How can a small helical protein grip a surface where greasy side chains lie among charged ones? The target, an OmpA-like domain-containing protein from Burkholderia, poses this problem across its strands and neighbouring loops: covering nonpolar patches is favourable, but polar groups that lose their water need new partners.

The target sequence is: MPGWDFDVRFDKDSSNLSIAELAKLSAWSTDMHNRFSIIDLVSVVGLAEPTEKDPKALAQQRATNVKAALDQFSIRGERNSVIARIYKLPFPASEFDDTGRRVEITFGPGCPNHCCPNLNPIPKTP

The starting binder, a 93-residue minibinder, is: MKISSNEDVEKWVDKLVKKVKKGKLSYKKVKKEIKEIVANVSEKEFERILDAFSWKMSKEIAKEEDEEILSELYSLIWFARRAFKKAFKEKLQ

Backbone model:
């Protein structure tokens, strides 16, 4: 089930968006546009393993590259956050993933006129 | 814990965010609460709860300005969404 988030994976020591990852990101972006007309938040968290070369800079470059791709796919929120961090076990993701070589995207849809009378956003037609 | 409405989800998220701001969030407890929440829900109820959680978390993230709090909120929503999915999948087995 596609969710309101997406993880982009990278090879060791690389910030290059592979064709396969870019295709998955494009499909996810299309799905978000089909489901939601308003985007309040786009959060991009770049990660790198401590054992990668210059891991803070690598995490930042990964986040920057993914943000640029999201911009090309018109995934922009009223608030956009781009941060980078070095992945640290055991906090909090270790049981759910195989590497800290990724970018985590969180998508926050909005409501018309910033008025959300309930917790459910108003999606576009399926 | 029993979640039967979107209001219940909102109240639960409010408690989690309060713990994040106080530096008292326990991921072990969050995981336990998530397992309790999904124990007896249908797939439709699960999807509604997960969406309501994600929605409320996205609103809290959007209004937060403190970078340390933001980093923890990002970690919480990422962890919780996966914990929800894993717990529901395990229930089906």
């Amino acid at each position: 089930m596609p969710g309101w988030d997406f993880d982009v994976r990278f090879d060791k020591d690389s910030s290059n968006l592979s064709i396969a990852e870019l295709a998955k990101l494009s499909a996810w972006s299309t799905d978000m546009h089909n489901r939601f007309s308003i985007i309040d938040l786009v959060s991009v968290v770049g990660l790198a393993e401590p054992t990668e070369k210059d891991p803070k800079a690598l995490a930042q470059q990964r986040a920057t590259n993914v943000k640029a791709a999201l911009d090309q796919f018109s995934i922009r929120g009223e608030r956009n956050s781009v941060i980078a961090r070095i992945y640290k076990l055991p906090f909090p993701a270790s049981e759910f993933d195989d590497t800290g070589r990724r970018v985590e995207i969180t998508f926050g849809p909005g409501c018309p006129n910033h008025c959300c009378p309930n917790l459910n956003p108003i999606p576009k037609t399926p | 814990m029993k979640i039967s409405s979107n209001e219940d989800v909102e109240k639960w998220v409010d408690k989690l965010v309060k713990k994040v701001k106080k530096g008292k969030l326990s991921y072990k407890k969050v995981k336990k609460e998530i397992k309790e929440i999904v124990a007896n829900v249908s797939e439709k109820e699960f999807e509604r709860i997960l969406d309501a959680f994600s929605w409320k978390m996205s609103k809290e993230i959007a209004k937060e300005e403190d970078e340390e709090i933001l980093s923890e909120l990002y970690s919480l929503i990422w962890f919780a969404r996966r914990a929800f999915k894993k717990a529901f999948k395990e229930k089906l087995q």

All structures and outcomes here come from computed predictions, not from measurements. Mutations are always in the binder, and each variant is built on and compared with the reference, the best design so far.

## A52M/S54W/K56I/W78L

The binder's Trp78, on helix 4, hydrogen-bonds to target Asp7 and Glu104 and lies against Phe96, Asp97 and Arg102. On helix 3, Ser54 meets target Trp4, Ala52 grazes target Leu119, and Lys56 has no lasting partner. Does A52M/S54W/K56I/W78L weaken modelled binding?

Yes, it is predicted to. The variant has no reliably modelled pose, so its contacts cannot be read. Losing the well-connected tryptophan is one plausible cause.

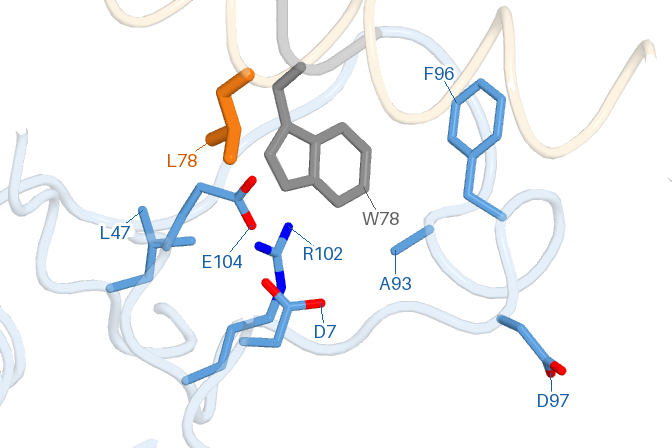
W78L, with the old side chain in gray, the new in orange, and target residues including Asp7, Phe96 and Glu104 in blue. Each close-up shows one of several predicted models, with close polar atoms joined by dashes; the text follows the consensus of the predictions, so the two can differ.

## K28R/W55F/K59R/Y74I

Binder Trp55 sits among target Trp4, Cys111, Cys116, Leu119 and Pro121, and Lys59 pairs with target Asp40. Binder Tyr74 covers target Ser43, Val45 and Ile83 and hydrogen-bonds to Ser81, while binder Lys28 is free. Would one anticipate weaker predicted binding from K28R/W55F/K59R/Y74I?

No, better binding is predicted, and this becomes the reference. Phe55 keeps most of the old neighbours and adds target Pro109, Arg59 bonds to the backbone of target His114, and Ile74 rests on target Val45. Arg28 stays free. Smaller hydrophobic groups may fit more easily here, though no mutation can be credited alone.

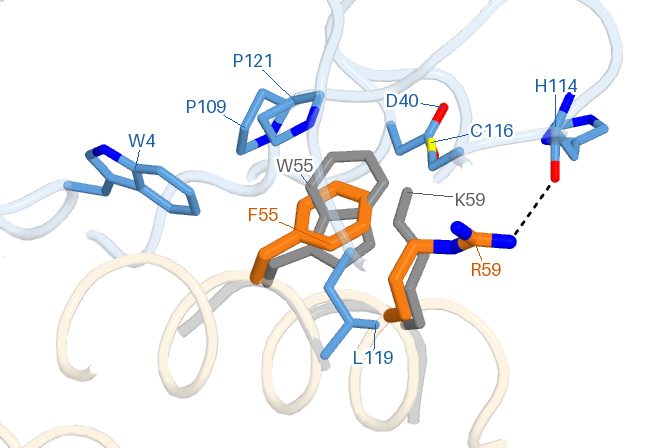
W55F/K59R with target Trp4, Asp40, His114 and Leu119.

## K31R/S58T/S71A

On binder helix 2, Lys31 forms a salt bridge with target Glu95. Ser58 skims the target around Leu41 and Gly108, and Ser71 hydrogen-bonds to target Arg85. How does K31R/S58T/S71A fare?

It fares better in the prediction and is carried forward. Arg31 keeps the bridge and adds target Phe96, Thr58 settles against target Leu41 and Gly108, and Ala71 holds target Arg85 through packing and a backbone hydrogen bond. Threonine's extra methyl may fill a small gap.

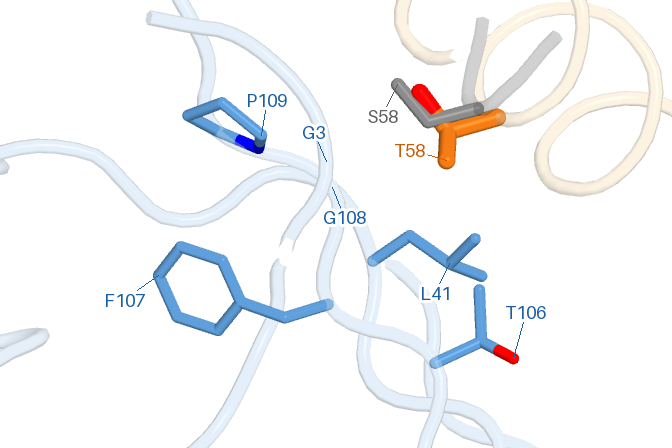
S58T with target Leu41, Phe107, Gly108 and Pro109.

## D51N/A83V

Binder Asp51 brushes target Met1, and Ala83 leans on target Phe96. Is D51N/A83V a gain or a loss?

Seemingly neither: predicted binding is similar, and the reference stays. Asn51 reaches target Pro2 and Val83 still meets target Phe96, but binder Lys86 leaves that ring. The changes may offset one another.

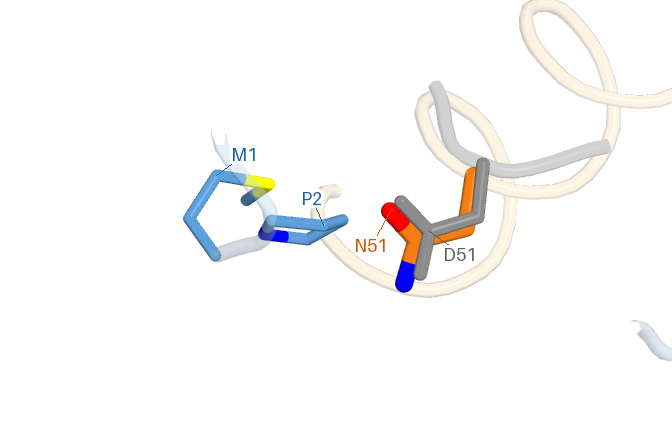
D51N with target Met1 and Pro2.

## E10D/E67K

Glu10, on binder helix 1, just reaches target Leu119, while Glu67 on helix 4 has no regular partner. How does E10D/E67K affect the bound state?

Its modelled stability is essentially unaltered, and neither mutation is kept. Asp10 falls out of contact and Lys67 only grazes target Ile83, suggesting that both positions are peripheral.

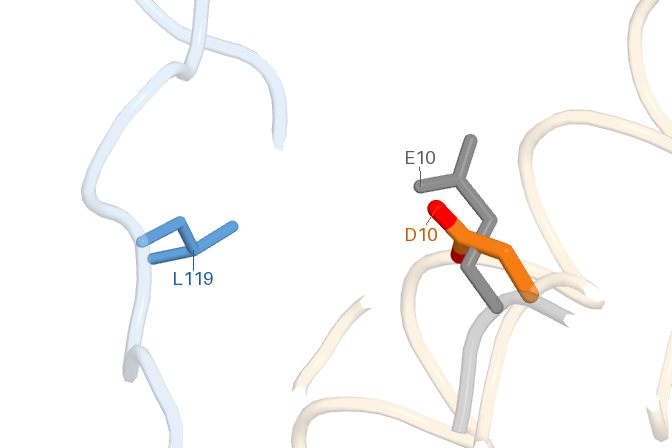
E10D with target Leu119.

## I61L/F79I/R82E

Binder Ile61 touches target Leu41, and Phe79 nestles against the target loop residues Pro90, Phe91 and Phe96. Binder Arg82 bridges to target Asp7 and Asp98, although target Arg9 and Arg102 are close. Is I61L/F79I/R82E expected to weaken binding?

Yes, predicted binding is far weaker. No trustworthy pose emerges to explain why. Glutamate near the target's aspartates could be repulsive, and removing the aromatic ring could loosen the hold on the loop.

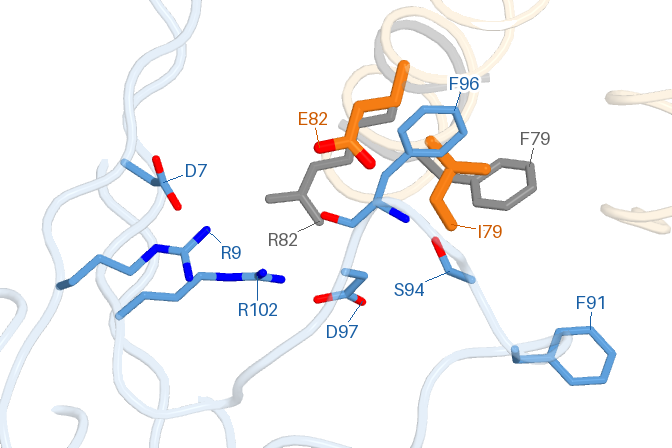
F79I/R82E with target Asp7, Arg9, Phe91, Phe96 and Arg102.

## W78N/F79L

In the reference, binder Trp78 spans target Asp5, Phe6, Asp7, Glu104 and Ile105 and hydrogen-bonds to Thr106. Its neighbour Phe79 holds the target loop. Would the W78N/F79L variant be expected to bind less well?

Yes, weaker binding is predicted. Asn78 hydrogen-bonds to target Glu104 and Thr106 but covers much less of the strands, and Leu79 hardly reaches the loop. Polar bonds apparently do not replace the lost aromatic surfaces.

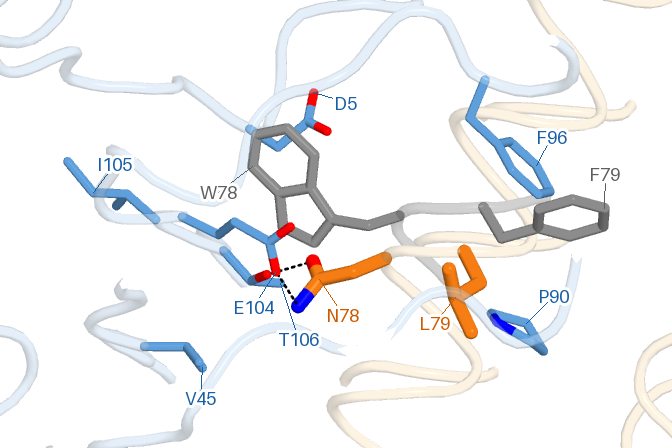
W78N/F79L with target Pro90, Phe96, Glu104 and Thr106.

## A62D/L70E/W78L/K86M

Binder Ala62 touches target Leu41 and bonds through its backbone to target Arg79. Leu70 skims target Arg79 and Ser81, Trp78 spans the strands, and Lys86 lies along target Glu95 and Phe96. How does A62D/L70E/W78L/K86M fare?

It is predicted to fare worse. Glu70 gains a salt bridge to target Arg79 and a hydrogen bond to Ser81, and Met86 retains target Phe96. However, Leu78 packs against only target Glu104, and Asp62 approaches the like-charged target Asp40. These costs probably outweigh the gains.

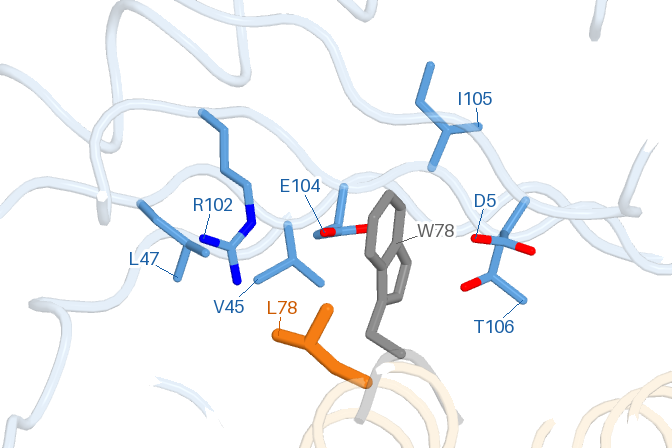
W78L with target Asp5, Glu104, Ile105 and Thr106.

## F55H/E72D

Binder Phe55 lies against target Cys116, Leu119, Asn120 and Pro121, while Glu72 pairs with target Arg85. Is F55H/E72D a gain or a loss?

Seemingly a loss, as modelled. Asp72 preserves the salt bridge, whereas His55 meets target Trp4 and Cys116 and gives up the rest of that loop. The more polar ring may suit this largely nonpolar patch poorly.

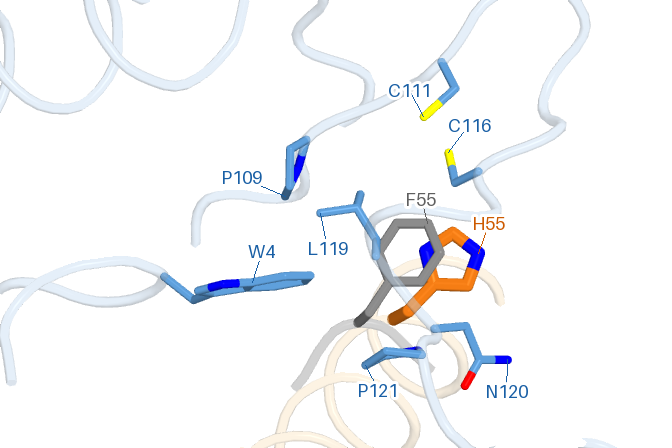
F55H with target Trp4, Cys116, Leu119 and Pro121.

## T58S/W78M

Binder Thr58 fits against target Leu41 and Gly108, and Trp78 covers the strands around target Phe6 and Ile105. What does T58S/W78M do to the bound state?

It is strongly destabilised in the prediction. Ser58 makes only glancing contact, and Met78 touches target Val45 and Glu104 without the bond to Thr106. A flexible hydrophobic chain seems a poor substitute for a flat indole, and the missing methyl may add to the cost.

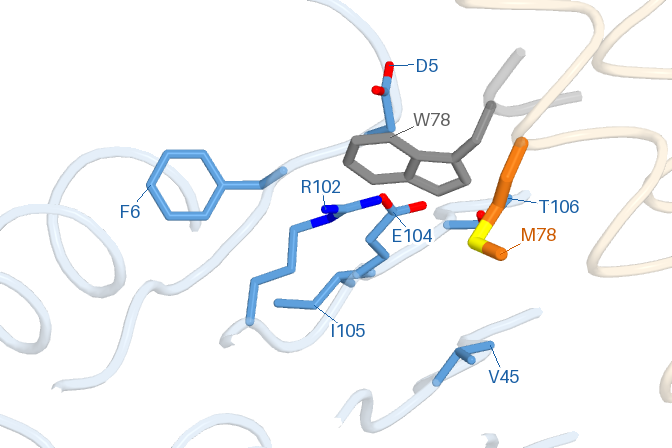
W78M with target Phe6, Val45, Glu104 and Thr106.

## R31M/A62Q/I77T

Binder Arg31 pairs with target Glu95, Ala62 sits against target Leu41, and Ile77 brushes target Thr106. Does R31M/A62Q/I77T weaken predicted binding?

Yes, in the model it does. Met31 touches target Glu95 and Phe96 but cannot form a salt bridge, Gln62 shifts to target Asp40, and Thr77 has no lasting contact. Lost charge pairing and lost packing could both contribute.

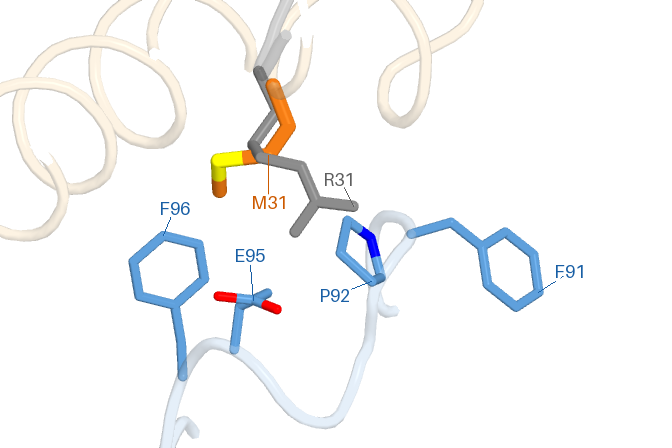
R31M with target Phe91, Pro92, Glu95 and Phe96.

## L70Y/A71W/I74S/W78Y

Along binder helix 4, Leu70 grazes target Arg79 and Ser81, Ala71 meets target Arg85, Ile74 covers target Ser43 and Val45, and Trp78 bonds to target Thr106. Would one anticipate weaker predicted binding from L70Y/A71W/I74S/W78Y?

Yes, weaker binding is expected. Tyr70 hydrogen-bonds to target Ser43 and Ser81, and Trp71 reaches target Val45, Leu47 and Arg85. Yet Ser74 scarcely makes contact, and Tyr78 rests only on target Arg102 and Glu104. New bulk seemingly fails to repay what positions 74 and 78 lose.

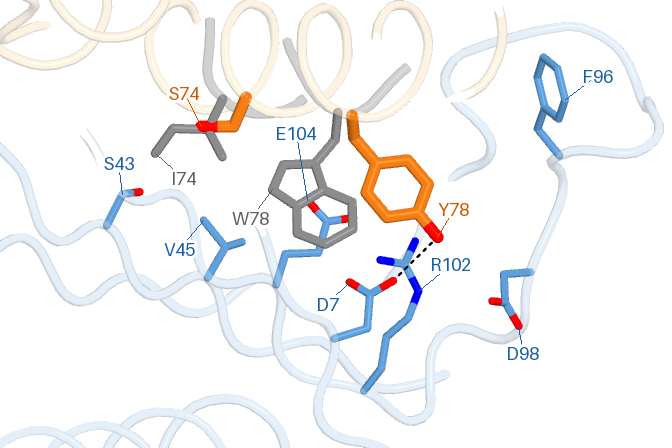
I74S/W78Y with target Ser43, Val45, Arg102 and Glu104.

## Y27M/F55H/T58V/K63Q

Binder Tyr27 covers target Pro90 and Phe91, Phe55 holds the loop around target Leu119, Thr58 meets target Leu41 and Gly108, and Lys63 skims target Arg79. How does Y27M/F55H/T58V/K63Q fare?

It fares worse by prediction. Met27 loses target Pro90, His55 again loses target Leu119, and Gln63 is free. Val58 keeps its neighbours and adds target Trp4, so the changes at 27 and 55 are the likelier causes.

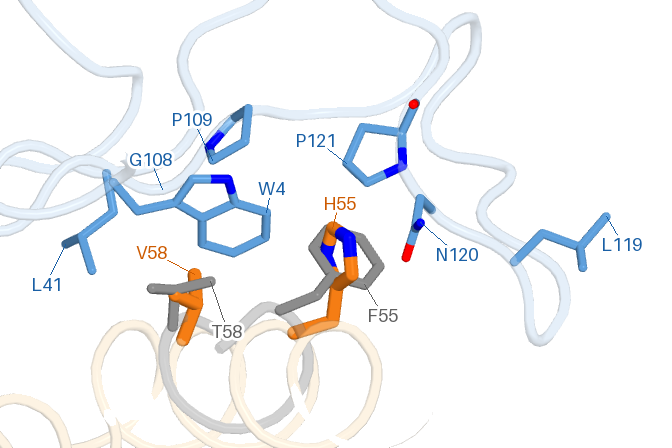
F55H/T58V with target Trp4, Leu41, Gly108 and Leu119.

## W78A/F79I

Binder Trp78 lies across the target strands, and Phe79 against target Pro90, Phe91 and Phe96. Is W78A/F79I a gain or a loss?

Seemingly a large loss in predicted binding. Ala78 barely reaches target Glu104, and Ile79 lets go of target Phe96. Binder Tyr27 and Arg28 also lose loop contacts, suggesting that the damage spreads beyond the mutated helix.

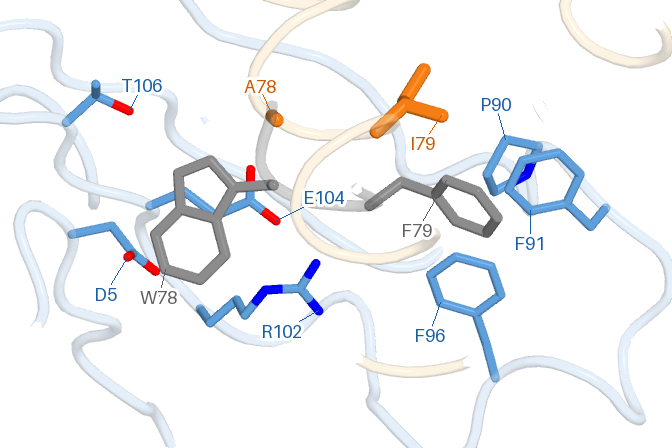
W78A/F79I with target Pro90, Phe91, Phe96 and Glu104.

## L70M/I77F

Binder Leu70 lightly touches target Arg79 and Ser81, as Ile77 does target Thr106. How would you characterise the impact of L70M/I77F on the bound state?

It is predicted to be greatly stabilised, and this variant becomes the reference. Met70 lies against target Arg79 and Ser81, and Phe77 against target Trp4 and Thr106. Binder Thr58 and Arg81 also gain contact with Trp4, and Glu68 pairs with target Arg85. The longer side chains probably fill loosely occupied space, though their shares cannot be separated.

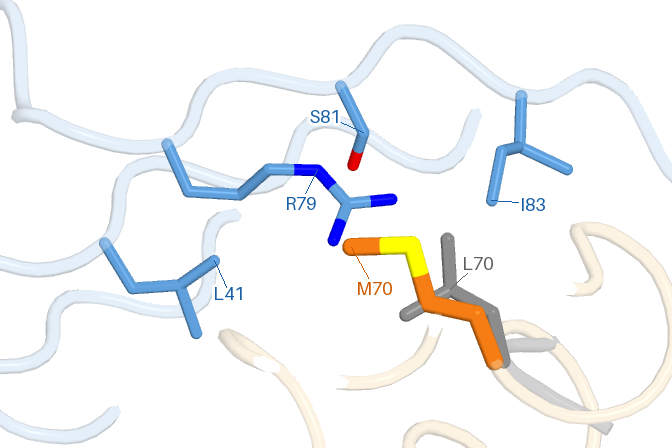
L70M with target Leu41, Arg79, Ser81 and Ile83.

## I61W/W78N

Binder Ile61 rests on target Leu41, while Trp78 still spans the target's Asp5 and Glu104 strands. Does I61W/W78N weaken modelled binding?

Yes, sharply, according to the prediction. Trp61 adds target Ser43, and Asn78 again bonds to target Glu104 and Thr106 while abandoning Asp5, Phe6 and Asp7. A tryptophan elsewhere apparently cannot restore that coverage.

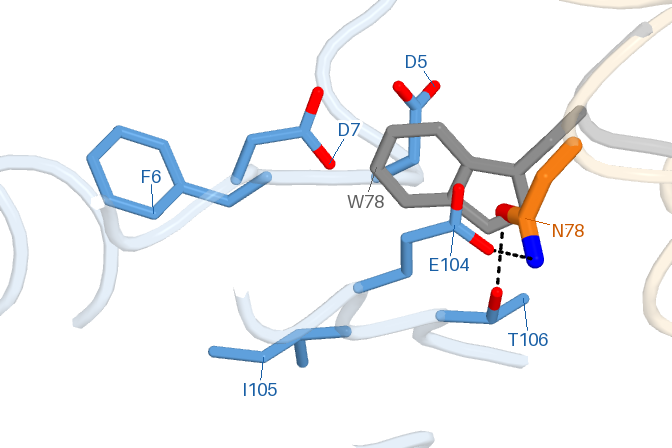
W78N with target Asp5, Phe6, Asp7, Glu104 and Thr106.

## M70T/F79I

Binder Met70 lies along target Arg79 and Ser81, and Phe79 meets target Pro90, Phe91 and Phe96. Would the M70T/F79I variant be expected to bind less well?

Yes, much weaker binding is predicted. Thr70 only brushes target Arg79, while Ile79 and binder Arg31 both lose target Phe96. These shorter, branched side chains probably lack the necessary reach.

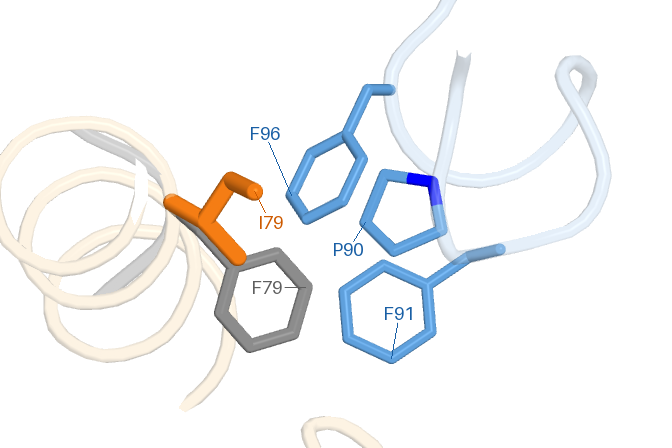
F79I with target Pro90, Phe91 and Phe96.

## What the target asks of a binder

The best design is the L70M/I77F variant, which also carries K28R/W55F/K59R/Y74I and K31R/S58T/S71A. It is predicted to bind far better than the start, with a confidently modelled interface.

Its sequence is: MKISSNEDVEKWVDKLVKKVKKGKLSYRKVRKEIKEIVANVSEKEFERILDAFSFKMTREIAKEEDEEIMAELISLFWFARRAFKKAFKEKLQ

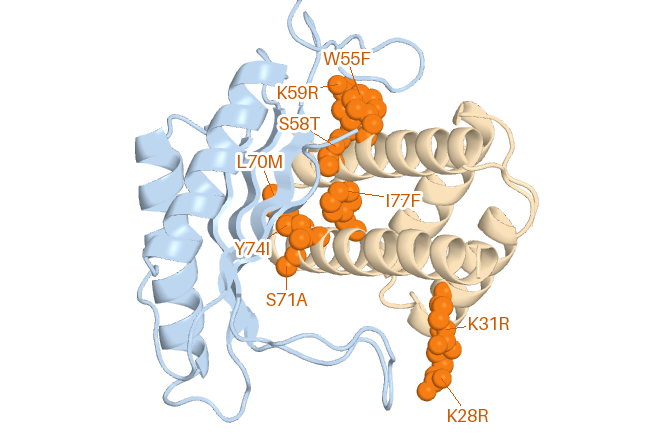
The final complex, with the target in pale blue, the binder in pale orange, and side chains that differ from the start as orange spheres.

The predictions favour broad aromatic surfaces on binder helix 4: Trp78 across the strands with a hydrogen bond to target Thr106, Phe79 against target Pro90, Phe91 and Phe96, and Phe77 against target Trp4. Along the same helix they favour a long, flexible Met70, a small Ala71 and a nonpolar Ile74. On helix 3, they favour a nonpolar ring at 55 for the loop around target Leu119, and compact Thr58 and Ala62 beside target Leu41.

Complementary charges surround this packing: binder Arg31, Arg81 and Arg82 pair with target Glu95, Asp5 and Asp98 respectively, and binder Glu68 and Glu72 with target Arg85.

The predictions disfavour replacing Trp78 or Phe79, putting histidine at 55, and placing acids at 62 or 82 near the target's aspartates, although each of these changes comes with other mutations, so individual blame is an inference. Overall, they favour keeping the broad contacts and extending side chains that only just reach the target.